Designing an antibody Fv against an SCP-2 family protein

The target is an SCP-2 sterol transfer family protein from Gammaproteobacteria: MTKFDLLLVFMAGRMQYLSHHHAGFMAMLHNRQFVIQLQTSDMSSVRYFSIKNRRIRSHAQAHNKPDFSLSFKDADYAVKILSKATPMAFMKGMQEGNIKMEGDFGLLMWFNNAAKYLQPDVPKPVRQAIKWVKSQRQNKRQAA

The starting Fv is: VH: DVQLQESGPSLVKPSQTLSLTCSVTGDSLNLIILSWIRKFPGNRLEYMGYVLLDGRTYYNPSLKSRISITRDTSKNQYYLDLNSVTTEDTATYYCANYGFDYWGQGTLVTVSA VL: DIVLTQSPATLSVTPGNSVSLSCRASQSKNNFLHWYQQKSHESPRLLIKAADERVSGIPSRFSGSGSGTDFTLSINSVETEDFGMYFCQQTYRGTVTFGGGTKLEIK

Co-folded model of the target and the binder:
């Protein structure tokens, strides 16, 4: 059981909870059917998420034909990237071959939007600091 | 914000290669995938293909033998090459991100003898 | 592959009236259908994503509906700035397809 396996279980539980309790997240499931898979390159960690009929199901195994998959170099790297959740780190990982995407890349945008709901509530001053840091990173990237 | 700008020749002769450049400014996950789209004189849109940041491509099957989409990350530029053009390739060419919420202004390319 | 058929090809309307534009997919397993507006000499502008999600900054008079193979863009109380071309677009397993477009013009 790696930290990545634990993170995937947390994501599955959080999305299942939001699917019943959060209107914004419930709207993201509306009228959609697909399978997203997250994994390590050697498949030592893998989990797929099935969205159907406004439900999310998850299994710690490879799906026969996921609609979209993200492969990370290894479990430690996956936790590092998903915990930071920064565009720059993700783009660098893709350029260096540490992150690989397969399938319907439109689902990356769905996943990115879903990830916004996975962040736990934090004290208001911390939330403002996070927003400010994200804004500064976006401005620096646009200026570069 | 992200800004995209197409550049290249406005007139190309039949049988030549149409070569266009998309120059990108800004920094966003929306730039992982860059697309080329064209609009024909009859207002029909055709998706031509994309290139990922890691260099992989997808091409519309109708263009697959003639199209090449490449990138230069050091210049933040993306390129469209369309080989063996005919007058039927006359169109306004756009670059856009994959979410299609950022588009260039478009460049009209006329293929004429 | 998926074919998107838009109807009507041209729709004439007096400002202030409401209209509906149709987009029919030949098949769909995912409802990633999007609507775009393109005015003369402008680039396409995304209005509605995922069939019914209005993009930030788009006026509330625009709304999308539909599922499966039948989708509708509705414009309540058309304004003079709304005239132009409207396209639907769908993605499926990396393939991107646009509809043929509907021209919205003044009656």
């Amino acid at each position: 059981m790696t930290k990545f396996d634990l993170l995937l279980v947390f994501m599955a539980g959080r999305m299942q909870y939001l699917s019943h309790h959060h209107a914004g997240f419930m709207a993201m499931l509306h009228n959609r059917q697909f399978v997203i898979q997250l994994q390590t390159s050697d498949m030592s960690s893998v989990r797929y998420f099935s969205i159907k009929n406004r439900r999310i199901r998850s299994h710690a195994q490879a799906h026969n034909k996921p609609d979209f998959s993200l492969s990370f170099k290894d479990a430690d790297y996956a936790v590092k990237i998903l915990s930071k959740a920064t565009p720059m780190a993700f783009m660098k990982g893709m350029q260096e071959g540490n992150i690989k995407m397969e399938g319907d890349f439109g689902l990356l945008m769905w996943f990115n939007n879903a990830a916004k709901y996975l962040q736990p509530d934090v004290p208001k001053p911390v939330r403002q600091a996070i927003k400010w840091v994200k804004s500064q990173r976006q401005n620096k990237r646009q200026a570069a | 914000d992200v800004q995209l700008q197409e550049s290249g020749p406005s007139l190309v002769k039949p049988s030549q290669t149409l070569s266009l450049t998309c120059s990108v400014t800004g920094d966003s996950l929306n730039l992982i995938i860059l697309s080329w789209i064209r609009k024909f004189p009859g207002n029909r849109l055709e998706y031509m293909g994309y290139v990922l940041l890691d260099g992989r491509t997808y091409y519309n099957p109708s263009l697959k033998s003639r199209i090449s989409i490449t990138r230069d990350t050091s210049k933040n530029q993306y390129y469209l090459d369309l080989n063996s053009v005919t007058t039927e390739d006359t169109a306004t060419y756009y670059c856009a991100n994959y979410g299609f919420d950022y588009w260039g202004q478009g460049t009209l390319v006329t293929v004429s003898a | 592959d998926i074919v998107l058929t838009q109807s009507p090809a041209t729709l004439s309307v007096t400002p202030g009236n409401s209209v509906s534009l149709s987009c029919r997919a030949s098949q769909s397993k995912n409802n990633f259908l999007h609507w775009y507006q393109q005015k003369s000499h402008e680039s396409p502008r995304l209005l509605i994503k995922a069939a019914d999600e209005r993009v930030s900054g788009i006026p509330s008079r625009f709304s999308g509906s539909g599922s499966g193979t039948d989708f509708t863009l509705s414009i309540n109380s058309v304004e003079t700035e709304d005239f132009g071309m409207y396209f639907c677009q769908q993605t499926y397993r990396g393939t991107v397809t646009f509809g043929g477009g509907t021209k919205l013009e003044i009656k």

The site combines a largely hydrophobic helical surface (target Pro87 to Gln95 and Phe105 to Asn112), a strand (Lys100 to Glu102) and polar loops bearing Asn31, Arg32, Asp67 and Asp104. Binder residues are marked VH or VL and numbered sequentially along each chain. All structures and outcomes come from computer prediction, not measurement. Each candidate is built on and compared with the template, the best design so far.

Suppose VH Ile32 to Pro, VL Asn30 to Tyr and VL Arg93 to Pro were introduced. What would happen to binding? It is predicted to weaken greatly, with no reliable pose. VH Ile32 lies against target Phe90, Met91 and Met94, VL Arg93 forms a salt bridge with target Asp67, and VL Asn30 only grazes the site. Prolines could disrupt both main contacts and strain the loops, but the effects cannot be separated.

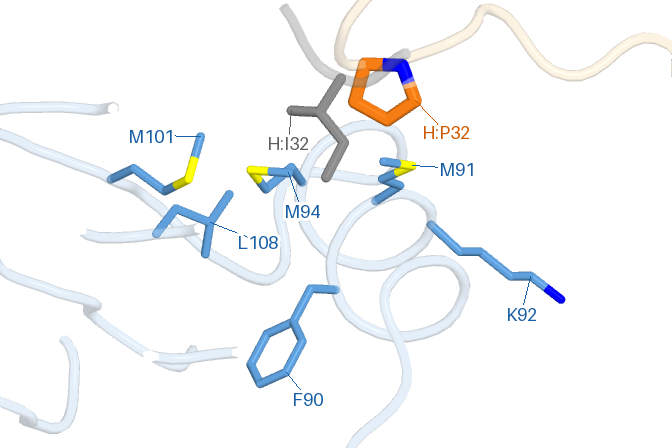
VH Ile32 to Pro near target Phe90, Met91 and Met94, with the old side chain gray, the new orange and target residues blue. Dashes in these pictures mark polar contacts in a single prediction; only those that persist from model to model count as bonds in the text.

Tighter or looser after VH Tyr98 to Gln? Much looser, by prediction, and the placement becomes uncertain. The tyrosine rests against target Phe105 and Gly106, a surface that probably suits a flat ring better than a flexible, polar amide.

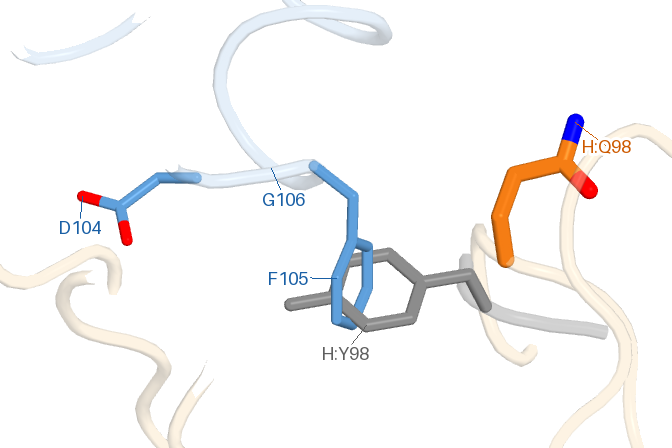
VH Tyr98 to Gln near target Asp104, Phe105 and Gly106.

What is the expected effect of VH Asp27 to Phe, VH Leu52 to Met and VL Tyr92 to Lys? Binding is expected to diminish sharply. The original residues meet target Met88, Phe105 and, faintly, Asp104, respectively. With no dependable model of the new complex, the cause stays open.

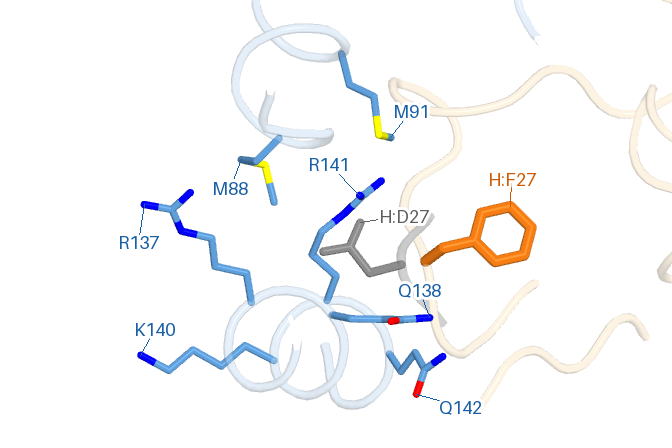
VH Asp27 to Phe, overlaid on the template's pose, near target Met88, Met91 and Arg141.

Does binding get worse or better with VH Asp54 to Phe? Far worse, the prediction says, with no convincing pose. The aspartate only brushes target Met94, which hardly explains the loss. Perhaps the ring is too bulky, or the aspartate helps shape its loop.

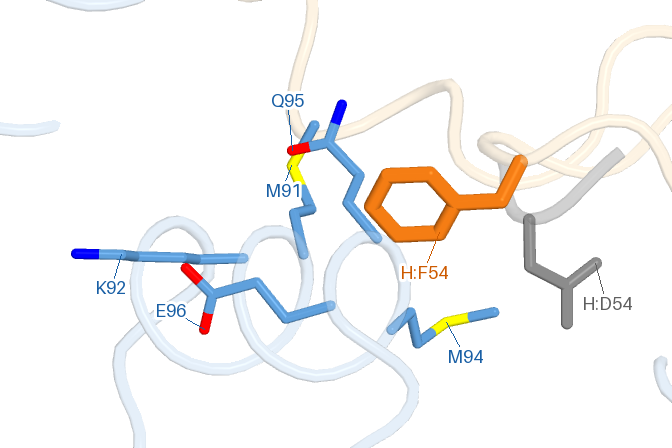
VH Asp54 to Phe, overlaid on the template's pose, near target Met94, Gln95 and Glu96.

Is VH Ser28 to Asn a better, worse or equivalent binder? A worse one, as modelled, and its position is uncertain. The serine's faint contact with target Met91 does not account for this.

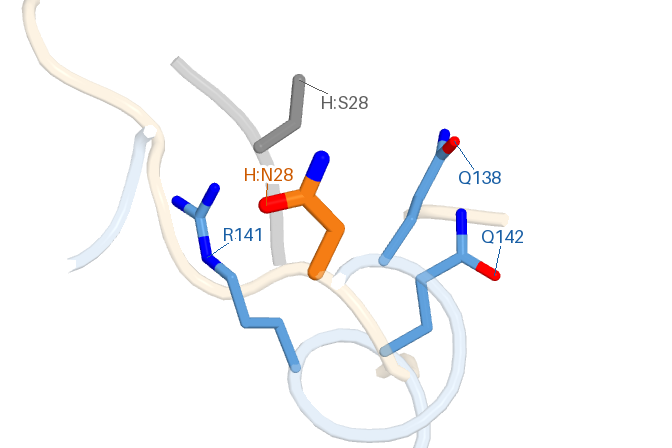
VH Ser28 to Asn, overlaid on the template's pose, near target Gln138, Arg141 and Gln142.

What's the verdict on VH Asn30 to Ser with VL Lys29 to Arg? Favourable: predicted binding improves, and this candidate becomes the template. VH position 30 skims target Met109 before and after, while VL position 29 makes no lasting contact either way. Elsewhere, VL Asp52 gains a hydrogen bond to target Asn31, and VL Phe32 loses contact with target Arg32. Any benefit may be indirect.

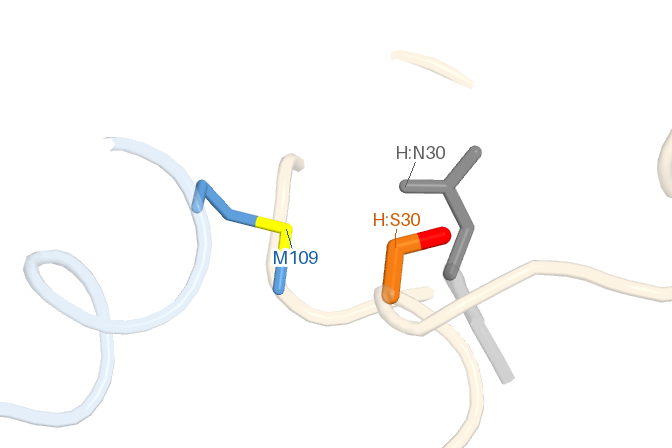
VH Asn30 to Ser beside target Met109.

What would happen with VH Ile32 to Pro and VL Thr95 to Ser? Binding is predicted to weaken greatly, leaving no trustworthy pose. VL Thr95 has no regular target contact, whereas VH Ile32 touches target Phe90, Met91, Met94 and Met101. Proline, shared with the first candidate, is the likelier cause, though it is never tested alone.

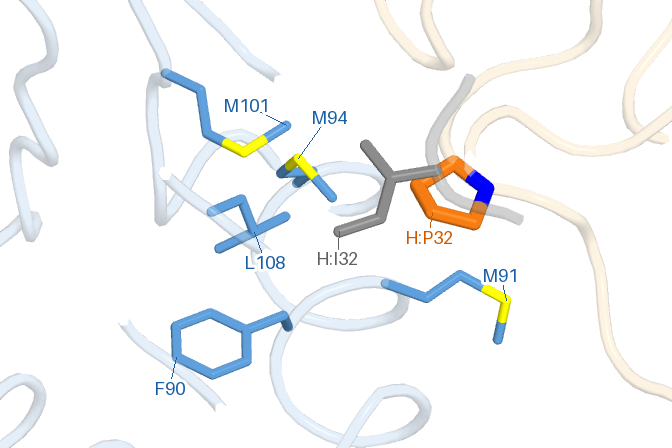
VH Ile32 to Pro near target Phe90, Met91, Met94 and Met101.

Tighter or looser after VL Asn31 to Thr? Tighter, by prediction, so the template takes the threonine. The asparagine's hydrogen bond to the backbone of target Asn31 gives way to simple packing against that residue, and the VL Gly66 backbone regains a hydrogen bond to it. The shorter side chain may let the loop settle more comfortably.

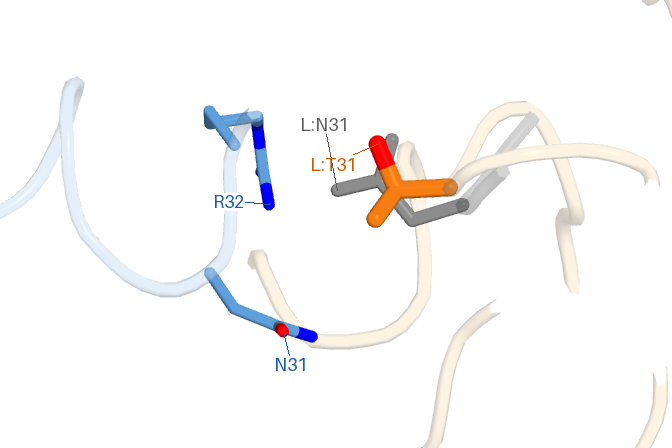
VL Asn31 to Thr beside target Asn31 and Arg32.

What should be expected from VH Ile32 to Val and VH Ile33 to Ala? Enhanced binding is expected, and both carry forward. Valine keeps contact with target Phe90, Met94, Met101 and Leu108 but gives up Met91, while alanine lets go of Phe105. VH Leu29 now reaches target Leu108, and VH Leu53 reaches Met94. Trimming these side chains may help their neighbours seat, though neither mutation can be credited alone.

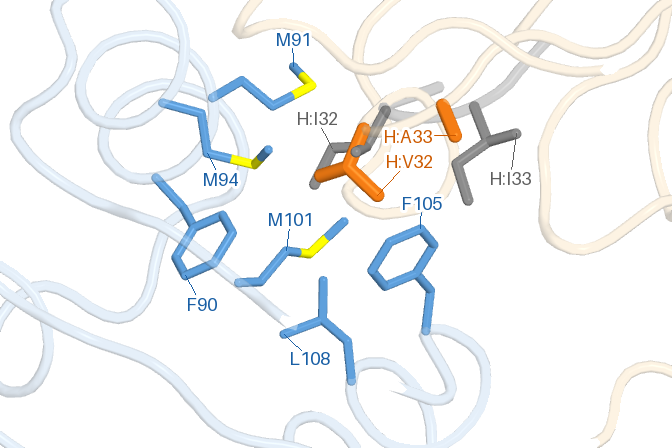
VH Ile32 to Val and VH Ile33 to Ala near target Phe90, Met94, Met101 and Phe105.

Does binding get worse or better with VH Asp27 to Val, VH Gly99 to Pro and VL Val96 to Leu? Better, the model suggests, and all three join the template. Where aspartate only grazed target Met88 and Met91, valine nestles against Pro87 and Met88. The new proline meets target Met109, which glycine did not, and VH Leu31 picks up Met91. VL position 96 stays out of contact. Fuller coverage of the nonpolar helices plausibly explains the gain.

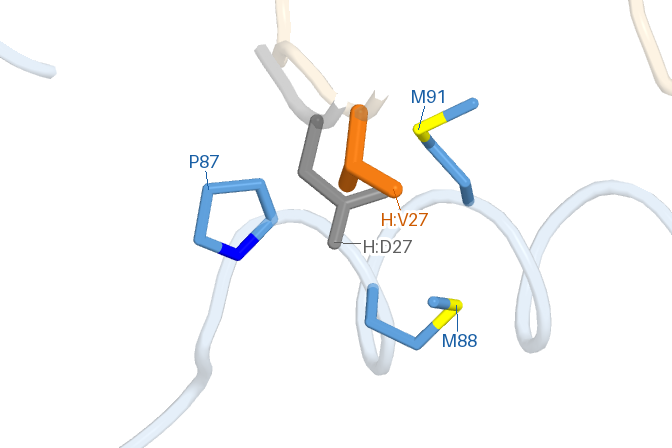
VH Asp27 to Val near target Pro87, Met88 and Met91.

Is VH Leu29 to His with VH Ser30 to Val better, worse or equivalent? Worse, as modelled. Leucine spans target Pro87, Phe90, Met109 and Asn112, but histidine merely brushes Pro87 and Met91. Position 30 swaps a faint contact with Met109 for one with Met91, and VH Val27 loses its packing. The more polar ring probably fits this patch poorly.

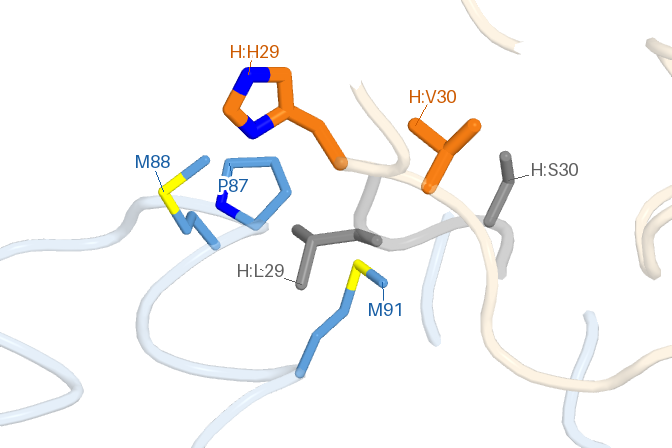
VH Leu29 to His and VH Ser30 to Val, with the template overlaid on the new pose, near target Pro87, Met88 and Met91.

What's the verdict on VL Thr31 to Asn with VL Tyr92 to Gly? Unfavourable, with weaker predicted binding. Asparagine hydrogen-bonds to target Asn31, which threonine only skimmed, and glycine drops a light contact with target Asp67. Meanwhile, VL Asn30 and VL Asp52 lose their bonds to target Gln33 and Asn31, and VL Phe32 leaves Asp104. The new bonds apparently fail to repay these losses, consistent with the earlier preference for threonine.

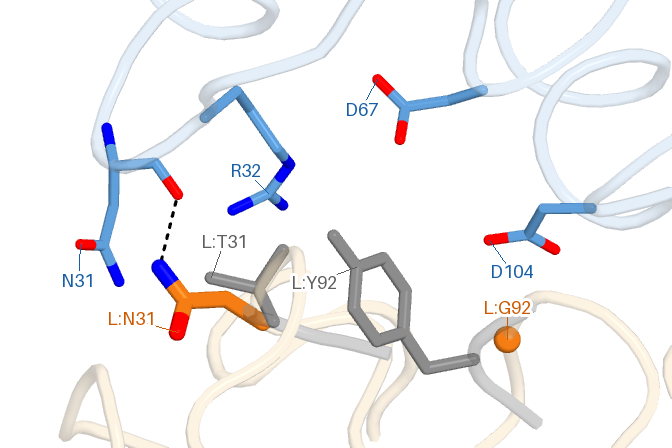
VL Thr31 to Asn and VL Tyr92 to Gly near target Asn31, Arg32, Asp67 and Asp104.

Suppose VH Leu29 to Ile and VH Leu53 to Trp were introduced. What then? Binding is predicted to weaken greatly, and no credible pose emerges. The first leucine covers the patch around target Phe90, and the second lies along Met91, Met94 and Gln95. Branching nearer the backbone or tryptophan's bulk could spoil the fit.

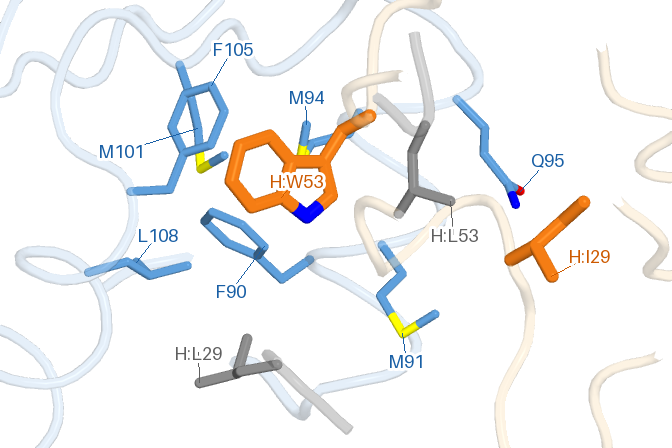
VH Leu29 to Ile and VH Leu53 to Trp, overlaid on the template's pose, near target Phe90, Met91, Met94 and Gln95.

Tighter or looser after VH Leu29 to Ile and VH Val32 to Ile? Much looser, by prediction, again without a reliable placement. Both template residues touch target Phe90. Earlier templates accommodated Ile32, so suspicion falls on Ile29, although the pair might crowd each other.

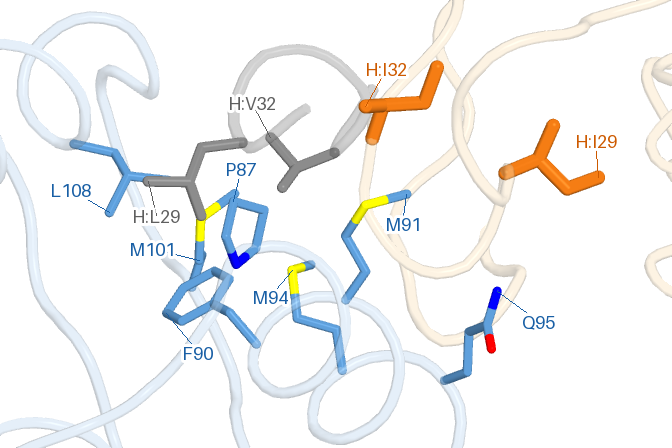
VH Leu29 to Ile and VH Val32 to Ile, overlaid on the template's pose, near target Pro87, Phe90 and Met94.

What is the expected effect of VH Leu29 to Trp, VH Leu53 to Phe and VL Thr91 to Asn? Binding is expected to diminish greatly, and the pose shifts. Tryptophan abandons leucine's patch and just grazes target Met88. Phenylalanine keeps Met94 and reaches Met101 but loses Met91 and Gln95. Asparagine turns a faint contact with target Asp104 into a hydrogen bond, yet VH Val32 loses Phe90. The larger rings may push the binder off the helices.

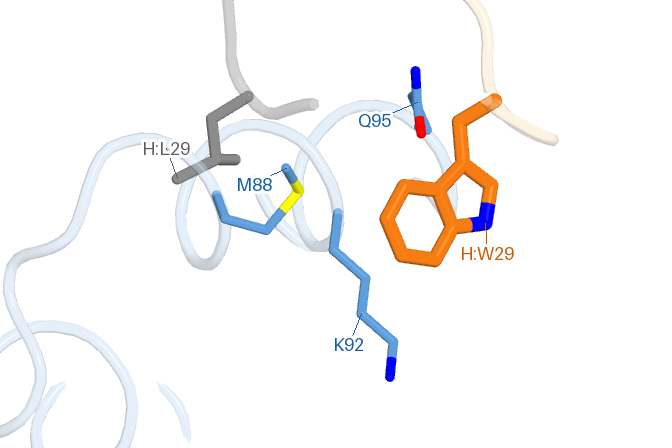
VH Leu29 to Trp, with the template overlaid on the new pose, near target Met88, Lys92 and Gln95.

The best design is the tenth candidate, predicted to bind far better than the start, with a confidently modelled interface. It carries VH Val27, Ser30, Val32, Ala33 and Pro99, and VL Arg29, Thr31 and Leu96: VH: DVQLQESGPSLVKPSQTLSLTCSVTGVSLSLVALSWIRKFPGNRLEYMGYVLLDGRTYYNPSLKSRISITRDTSKNQYYLDLNSVTTEDTATYYCANYPFDYWGQGTLVTVSA VL: DIVLTQSPATLSVTPGNSVSLSCRASQSRNTFLHWYQQKSHESPRLLIKAADERVSGIPSRFSGSGSGTDFTLSINSVETEDFGMYFCQQTYRGTLTFGGGTKLEIK

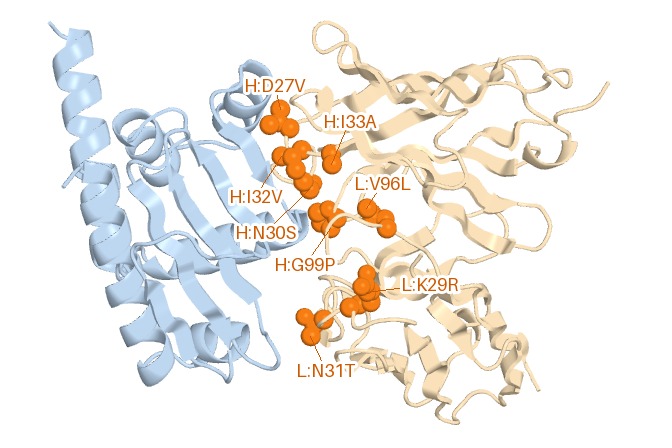
The final complex, with the target pale blue, the binder pale orange and side chains that differ from the start as orange spheres.

What does this target want from a binder? The predictions favor modestly sized aliphatic side chains against its helices: VH Val27 at target Pro87 and Met88, VH Leu29 and Val32 around Phe90, VH Leu31 and Leu53 at Met91, and VH Pro99 at Met109. Target Phe105 takes the rings of VH Tyr50 and Tyr98, along with VH Leu52. At the polar rim, the favored design pairs VH Arg56 with target Glu102, VL Arg93 with Asp67 and VL Asp52 with Arg32, and keeps a compact threonine at VL 31.

The predictions argue against VH Gln98, Phe54 and Asn28, each tested alone. Less directly, they discourage proline at VH 32, large rings at VH 53 and replacing VH Leu29, all tested only in combinations.